# Tuning a nanobody against a fibrinogen-like protein

The target is a fibrinogen C-terminal domain-containing protein from Elasmobranchii, the sharks and rays, and the sequence here may be just one domain of it. The site combines helices, strands and loops, with a mix of nonpolar and charged side chains.

Target sequence: MATKMGCVLTAIILLAMGAANCDEEIANLHMLPAEERTTRSIRVRPPSGYPKDCSAVRGRSGLHVIKPNGSPPLVVYCQLSRFGGGWTTIQKNIRRTKITWKESWTAYKFGFGNILQDHWLGNEYIFKIISQGNYKVMFLICDSRGRERVAYYDSFAIGNERSGYQLSLGRYSGNAGNALIGTVKSGVHDNMKFSTFDRDQDLSRSNCAQSCKGGFWYNSCYKVNLNSKSIFWYGLCNGNCMLSQILIKPNNVCRRV

Starting nanobody: QVQLVESGGGLVQAGGSLRLSCAASGFIDSIILAHWYRQAPGKEREWVAAIIPIVGSTHYADSVKGRFTISRDNAKNTVYLQMNSLKPEDTAVYYCNVPILRPGKDPSNYWGQGTQVTVSS

Folding the sequences together gives this model.
């Protein structure tokens, strides 16, 4: 008997109260300048080569070229003005495009979507970036009431493709809740391999990626599901989070002039 | 809607040359980075070359440096891969990949259908 799990959306309409940070983040994405302004930094050829990630990028938040060690050059969104700056975006889901999220292993490996909007950077390139040092991660969630919530993990790594891009997380802090680790064994994402519909590496008897129509570090199946039309973060929003982003930054950016 | 179409593949003897094309319909001024990838039978897809057209910066995998040249025709919405001194191990389906970056457009980071390159010894 095949039973679909975990992706059913229960809509609860709540009146929004409190801070408008998610409204600003959504407005900033829609208020991004014309393509000319958003590509301005890309037009400049740096004299000493491209930076390895956004922590070495100067200028305004937006599109930048980085070249991680052993990687082709990448176009990424750099968050340079909020959260201390220097953050490289590896995932964004604003629910504004026709992206399907139910994509193949190859698509998740090399990335897909629109770098200014809904996208996955690519597991191979995420691996190349975090292999350069000791990285931390921020999960930025807009909850069902439009409030901005963050989960920080002070260590973030994934293994290579042979390891299944296995996730490794450090200590939690923030106000989104520690949903990626939690206390329920079947919902723990830490130490899980990445799964897609065509490469099932979860701990479920069923294919979580197939039934949840996404790609993620599934267990059996999840407490967090961000690569879906129904964005889920346990304790915040049960399939009705308004947006998510995943950003990474090296821990030892320690340069003073 | 933006589409990527690769062409120019074929059968060629070792030491020969081919020129691949990647046409990106529906946008000319929004190509800010283009890649070529290849996938040999039974192998994983691998990166070959990249260009940043505005500044003309080019990058290559070690296995193709000195033999392959990526370029862009400024008058056309097309990226090229000139492949010289071809070897049997260059046999693969070749794909272009363009991260397309337009506000408010549908996602367009697609792989085209690819073009077959076969190098006989």
């Amino acid at each position: 008997m095949a039973t679909k799990m975990g992706c059913v959306l229960t809509a609860i309409i709540l009146l929004a109260m409190g801070a408008a940070n998610c409204d600003e983040e959504i407005a900033n994405l829609h208020m991004l300048p014309a393509e000319e302004r958003t590509t301005r930094s890309i037009r400049v050829r740096p004299p000493s080569g491209y930076p390895k990630d956004c922590s070495a990028v100067r200028g305004r938040s937006g599109l930048h070229v980085i070249k991680p060690n052993g990687s082709p050059p990448l176009v990424v969104y750099c968050q340079l003005s909020r959260f201390g700056g220097g953050w490289t975006t590896i995932q964004k889901n604003i629910r504004r495009t026709k992206i399907t999220w139910k994509e193949s292993w190859t698509a998740y490996k090399f990335g897909f979507g629109n770098i200014l909007q809904d996208h996955w950077l690519g597991n191979e390139y995420i691996f190349k970036i975090i292999s350069q040092g000791n990285y931390k991660v921020m999960f930025l969630i807009c909850d069902s009431r439009g409030r901005e919530r963050v989960a920080y993990y002070d260590s973030f790594a994934i293994g290579n493709e042979r390891s299944g891009y296995q996730l490794s997380l450090g200590r939690y802090s923030g106000n989104a809740g520690n949903a990626l680790i939690g206390t329920v064994k079947s919902g723990v994402h830490d130490n899980m391999k990445f799964s897609t519909f065509d490469r099932d590496q979860d701990l479920s008897r069923s294919n979580c990626a197939q039934s949840c129509k996404g790609g993620f570090w599934y267990n059996s199946c999840y407490k967090v599901n961000l690569n879906s039309k129904s964005i889920f973060w346990y304790g915040l929003c049960n399939g009705n989070c308004m947006l998510s982003q995943i950003l990474i930054k090296p821990n030892n950016v320690c340069r003073r002039v | 809607q933006v589409q990527l179409v690769e062409s120019g593949g074929g059968l060629v003897q070792a030491g020969g040359s081919l020129r691949l094309s990647c046409a990106a319909s529906g946008f000319i001024d929004s190509i800010i980075l283009a890649h070529w990838y290849r996938q040999a039978p039974g192998k994983e897809r691998e990166w070959v070359a990249a260009i940043i057209p505005i500044v003309g910066s080019t990058h290559y995998a070690d296995s193709v440096k000195g033999r392959f040249t990526i370029s862009r025709d400024n008058a056309k919405n097309t990226v090229y891969l000139q492949m010289n001194s071809l070897k049997p191990e260059d046999t693969a389906v070749y794909y272009c990949n363009v991260p397309i970056l337009r506000p408010g457009k549908d996602p367009s980071n697609y792989w085209g259908q690819g073009t077959q390159v076969t190098v006989s010894s």

All structures and outcomes below come from computer prediction rather than measurement, and real binding may differ. Residues are numbered sequentially along each chain, without an antibody numbering scheme. Each mutant is built on and compared with the current lead, initially the starting nanobody, which has no reliable modelled position on the target.

## 1. Is S108Y a predicted upgrade or a downgrade?

A downgrade. The mutation swaps a small serine in the nanobody's CDR3 loop for a bulky aromatic tyrosine. Neither version docks convincingly, so there are no trustworthy contacts to explain the drop. The starting design remains the current lead.

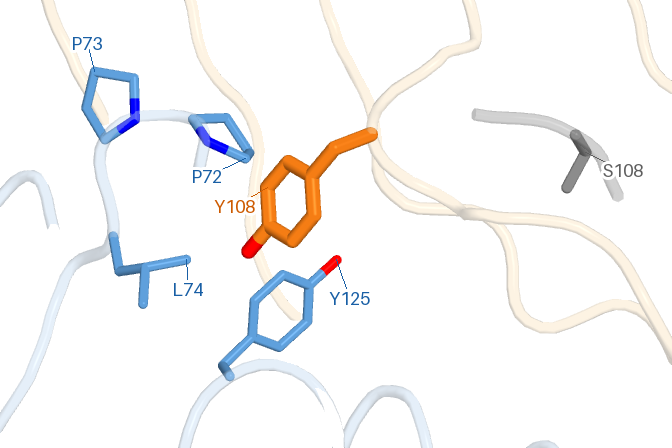
S108Y near target Pro72, Pro73, Leu74 and Tyr125, with the old binder laid onto the new pose, the old side chain gray, the new one orange and target residues blue. These views use one predicted model apiece and draw its polar contacts as dashes; the discussion ignores those that don't recur across predictions.

## 2. Does G104Y/P107A loosen the modelled hold on the target?

No, the predicted hold becomes firmer. The nanobody now finds a pose, although neither Tyr104 nor Ala107 in CDR3 keeps a steady contact with the target. Glycine is unusually flexible and proline unusually rigid, so replacing them may change the loop's preferred shape. Neither mutation can take the credit alone, and both are carried forward.

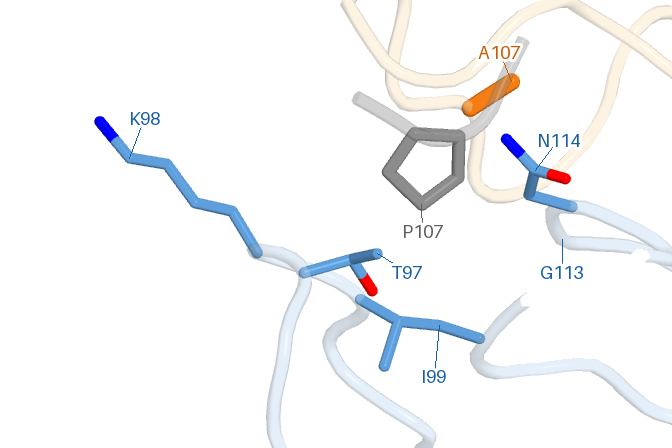
P107A with target Thr97, Lys98, Ile99, Gly113 and Asn114.

## 3. How does H59S affect predicted binding?

It impairs it badly. The nanobody's His59, in CDR2, rests against target Tyr50 and Pro73, while the serine mutant has no dependable pose. A flat histidine ring suits aromatic and proline neighbours, and serine is probably too small to replace that surface. His59 stays.

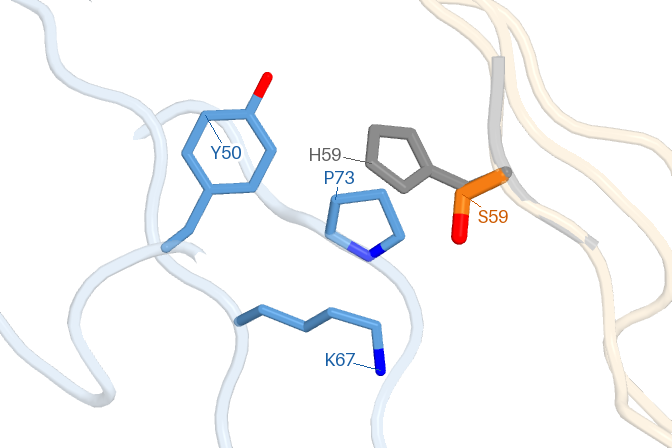
H59S laid onto the earlier design's pose, beside target Tyr50, Lys67 and Pro73.

## 4. Does L33V make the binder stickier in the model?

No, it is predicted to be less sticky. Leu33 in CDR1 nestles against target Leu74 and Val75, a nonpolar stretch of strand. With valine, the docking becomes uncertain. Valine is also nonpolar, but it is shorter and branches next to the backbone, so it may not reach as well. Leucine is kept.

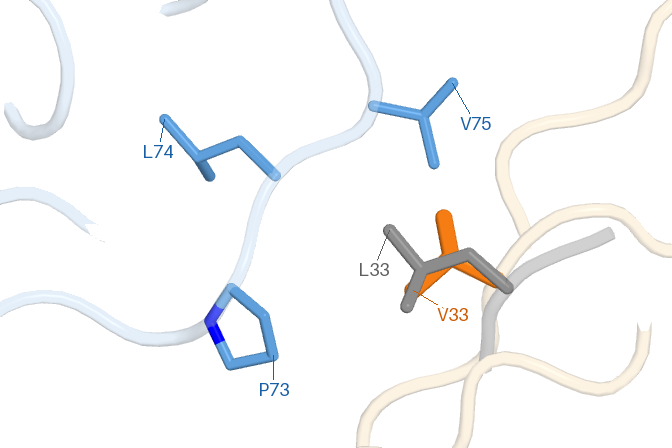
L33V with target Pro73, Leu74 and Val75.

## 5. Does L33N bring stronger computed binding than the current lead?

No, computed binding weakens sharply. The same contact with target Leu74 and Val75 is at stake, and again no reliable pose survives. Asparagine resembles leucine in shape, but its polar amide is a poor partner for hydrocarbon. With the valine result, this suggests that the position needs both reach and nonpolar character, so Leu33 remains.

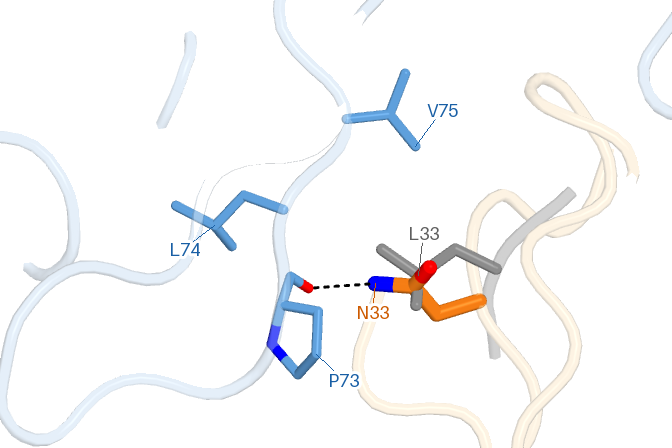
L33N with target Pro73, Leu74 and Val75.

## 6. Is any binding benefit expected from I52F?

None; it is a serious predicted liability. Ile52 in CDR2 fits against target Val65 and Pro73, whereas the phenylalanine mutant fails to settle on the target. Both side chains are hydrophobic, which points to size or shape: the rigid ring may not fit. The mutation is dropped.

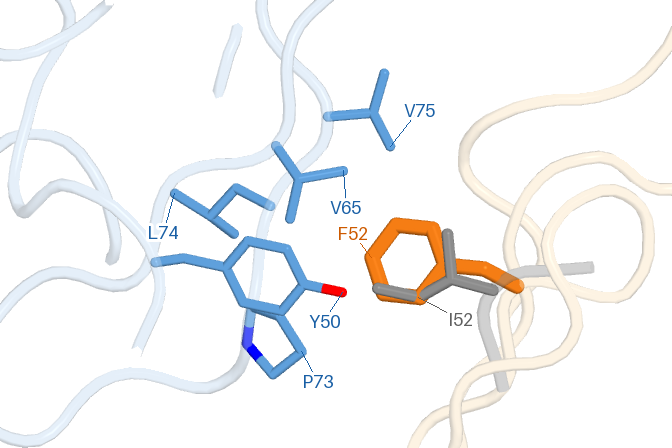
I52F laid onto the earlier design's pose, among target Tyr50, Val65, Pro73, Leu74 and Val75.

## 7. Does the model see H59N as an upgrade or a downgrade?

A large downgrade. His59 lies against target Tyr50 and Pro73, and asparagine leaves the nanobody without a credible pose. Asparagine can mimic some of histidine's hydrogen bonding but, like serine, has no ring. Ring packing therefore looks like the useful feature, and histidine is retained.

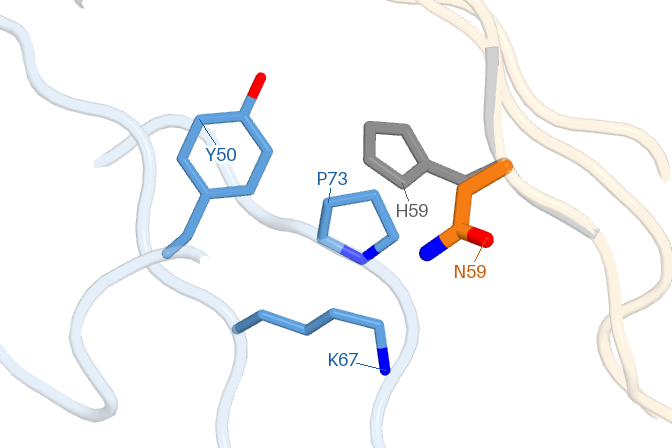
H59N laid onto the earlier design's pose, beside target Tyr50, Lys67 and Pro73.

## 8. Does V55L reduce the nanobody's predicted grip?

Yes, considerably. Val55 in CDR2 only grazes target Val44 and Tyr50, yet with leucine the docking falls apart. Such light contacts don't explain so large a loss, though the longer side chain might crowd the site or alter the loop. The current lead keeps its valine.

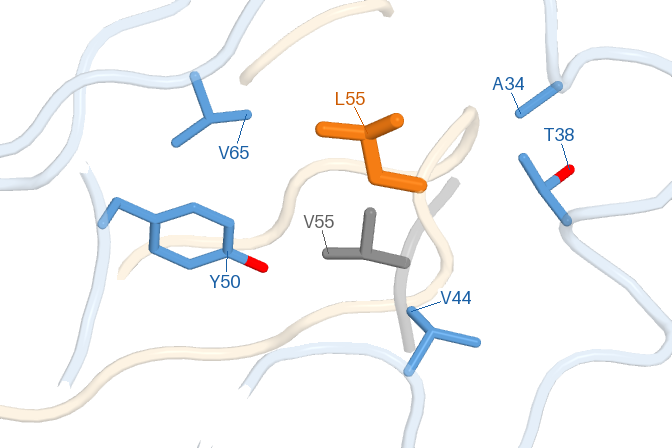
V55L with target Ala34, Thr38, Val44, Tyr50 and Val65.

## 9. What does S108Y do to predicted binding in the current lead?

It improves it greatly. Ser108 brushes target Glu103 and Gly113, and Tyr108 merely brushes Gly113. The gains lie elsewhere. The nanobody's Leu101 meets target Leu63, its framework Glu44 lies against target Glu161, and its Arg45 backbone hydrogen-bonds to target Lys109.

Tyrosine may act indirectly, by helping to position CDR3. The same mutation hurt the starting design, so its value evidently depends on G104Y/P107A being present. This mutant becomes the current lead.

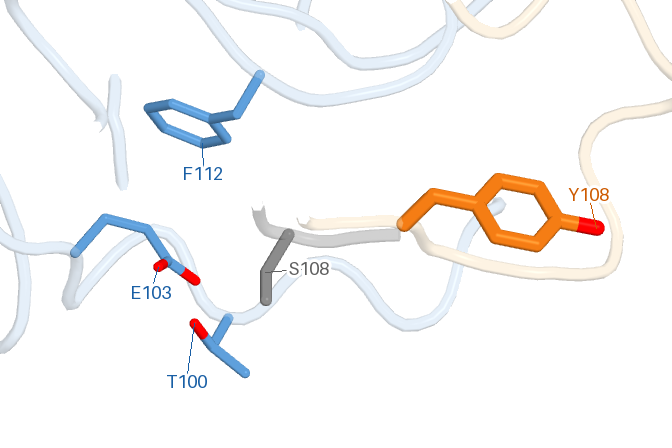
S108Y with target Thr100, Glu103 and Phe112.

## 10. Is A50M expected to make the binder stickier?

No, far less sticky in the model. Ala50 in CDR2 sets its methyl group against target Pro73, while the methionine mutant has no convincing placement. If even alanine reaches the target here, a long side chain probably has nowhere to go. Alanine stays.

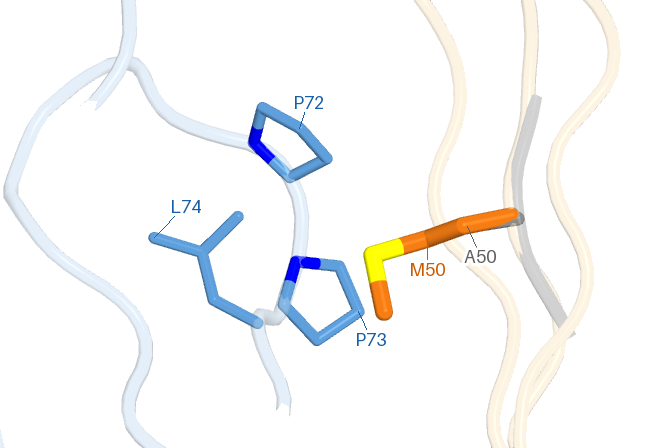
A50M laid onto the earlier design's pose, beside target Pro72, Pro73 and Leu74.

## 11. Does I52Y strengthen modelled binding over the current lead?

No, modelled binding falls steeply. The nanobody's Ile52 now sits against target Tyr50 and Val65, and tyrosine makes the pose unreliable. Phenylalanine did the same, so aromatic bulk is a likelier cause than the hydroxyl group. Ile52 is kept.

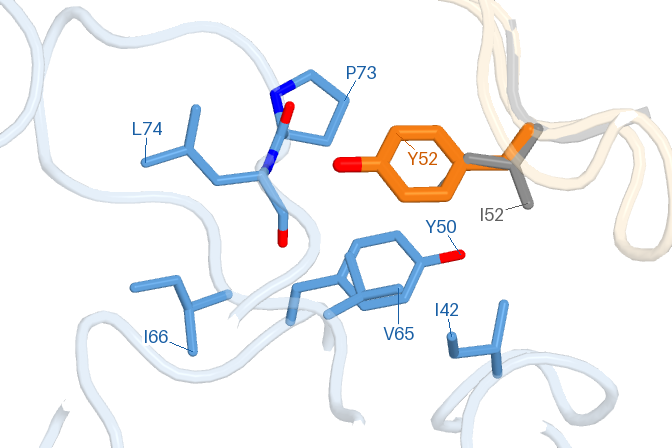
I52Y laid onto the earlier design's pose, among target Tyr50, Val65, Pro73 and Leu74.

## 12. Any predicted benefit from D29R/S57Q?

None; the pair is a major liability in the model. Asp29 in CDR1 presses against the like-charged target Glu35, and Ser57 in CDR2 lightly touches target Arg45 and Tyr50. The double mutant cannot be placed with confidence. Arginine could in principle relieve the repulsion, but both replacements add bulk, and either could be responsible. Neither is adopted.

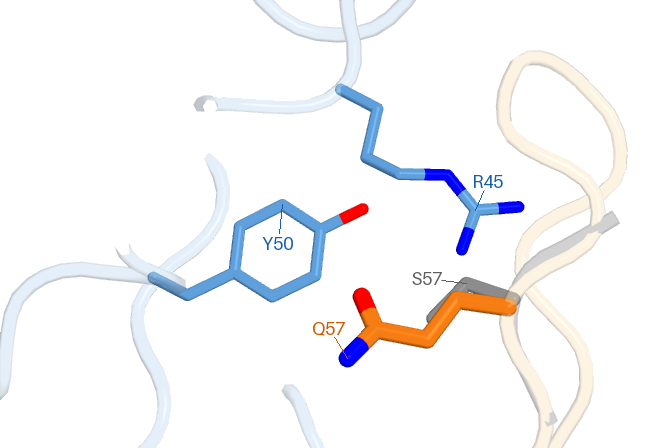
S57Q laid onto the earlier design's pose, beside target Arg45 and Tyr50.

## 13. Upgrade or downgrade: what is predicted for Y108I?

A steep downgrade. The nanobody's Ile108 skims target Gly113 just as Tyr108 does, but other CDR3 contacts disappear. Ile100 leaves target Asn114, Pro103 leaves target Leu32, and the Tyr104 backbone loses its hydrogen bond to target Gln117. This fits the idea that, in this background, tyrosine supports the loop in a way that neither serine nor isoleucine can. Tyr108 remains.

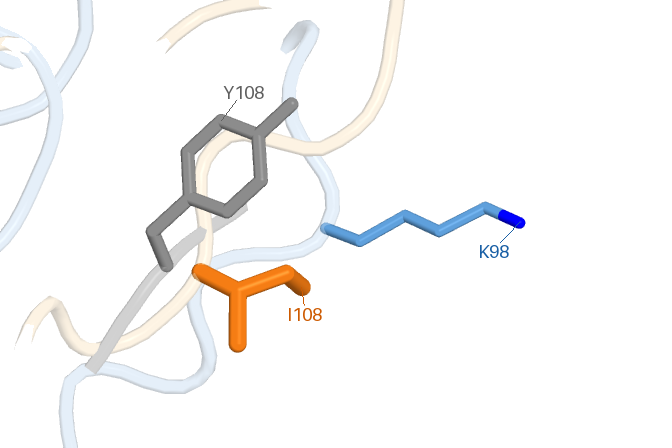
Y108I with target Lys98.

## 14. Does P99I weaken the computed hold?

No, the computed hold becomes much firmer. Pro99 in CDR3 scarcely reaches target Ile115, whereas isoleucine packs against it, a natural hydrophobic pairing. Removing proline also frees the backbone, and the pose shifts.

The nanobody's His35 gains a hydrogen bond to the backbone of target Pro73, and its Arg102 backbone gains one to target Arg37. Its Leu101 trades target Leu63 for Ala34, and its Ile100 leaves target Asn114. Its Asp29 also escapes the repulsion from target Glu35. The gain probably reflects this reseating as well as the new packing, and P99I joins the current lead.

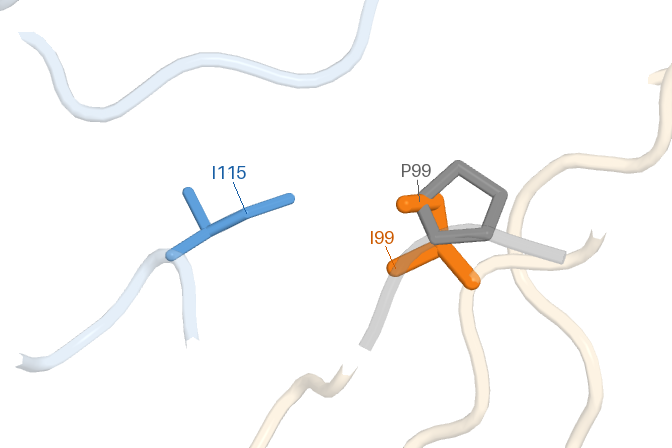
P99I with target Ile115.

## 15. How does predicted binding respond to K105R?

It is essentially unchanged. Lys105 in CDR3 makes a backbone-to-backbone hydrogen bond with target His30. Arg105 instead lies against target Leu29 and His30 and hydrogen-bonds to the backbones of target Asn28 and Leu29, while its own backbone bonds to target Asn114. However, the nanobody's Asp106 backbone loses its bond to target Arg37. Gains and losses seem to cancel, and lysine stays.

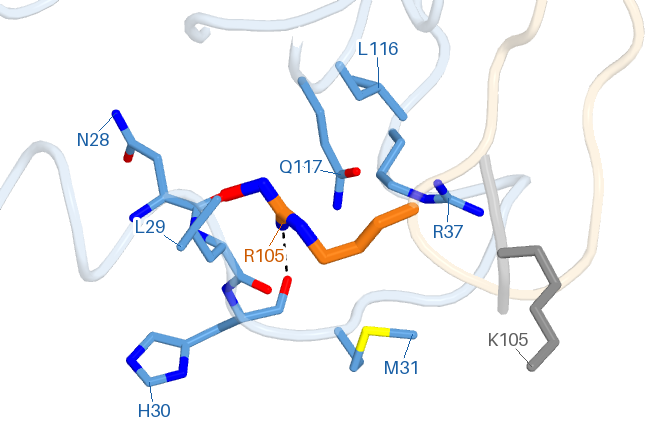
K105R, with the old binder laid onto the new pose, near target Asn28, Leu29, His30, Arg37 and Leu116.

## What this target wants

The best design is mutant 14, carrying P99I/G104Y/P107A/S108Y, all in CDR3. Its predicted binding is far better than the start's, and its interface is modelled with confidence.

Final nanobody: QVQLVESGGGLVQAGGSLRLSCAASGFIDSIILAHWYRQAPGKEREWVAAIIPIVGSTHYADSVKGRFTISRDNAKNTVYLQMNSLKPEDTAVYYCNVIILRPYKDAYNYWGQGTQVTVSS

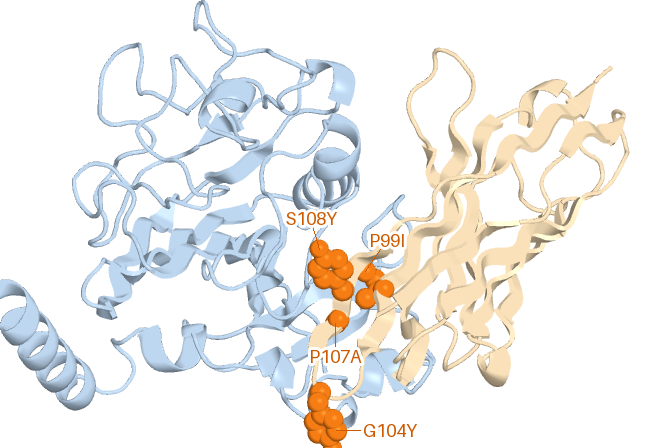
The whole final complex, with the target pale blue, the binder pale orange and side chains that differ from the start as orange spheres.

The predictions favor a close, largely nonpolar fit around target Tyr50, Val65 and Pro73 through Val75. On the nanobody, that means leucine's reach at 33, a small alanine at 50, an aliphatic isoleucine at 52 and a histidine ring at 59. Val55 is also preferred, and in the final model it packs along target Arg43 through Arg45.

In CDR3, they favor a hydrophobic Ile99 against target Ile115, and the Tyr104/Ala107 pair together with an aromatic Tyr108. In the final pose, Tyr104 rests on target Leu32 and Pro33, Ala107 on target Leu116, and Tyr108 on target Ile99, Gly113 and Asn114. The loop's backbone hydrogen-bonds along target Gly113 through Ile115, and position 105 accepts lysine or arginine.

The framework contributes too, though no mutant tests it. The nanobody's Tyr37, Arg45 and Trp111 gather on target Phe110, and its Glu44 forms a salt bridge with target Arg199 despite lying near target Glu161.

The predictions argue against extra bulk at nanobody positions 50, 52 and 55, a shorter or polar side chain at 33, and losing the ring at 59 or, once CDR3 is remodelled, at 108.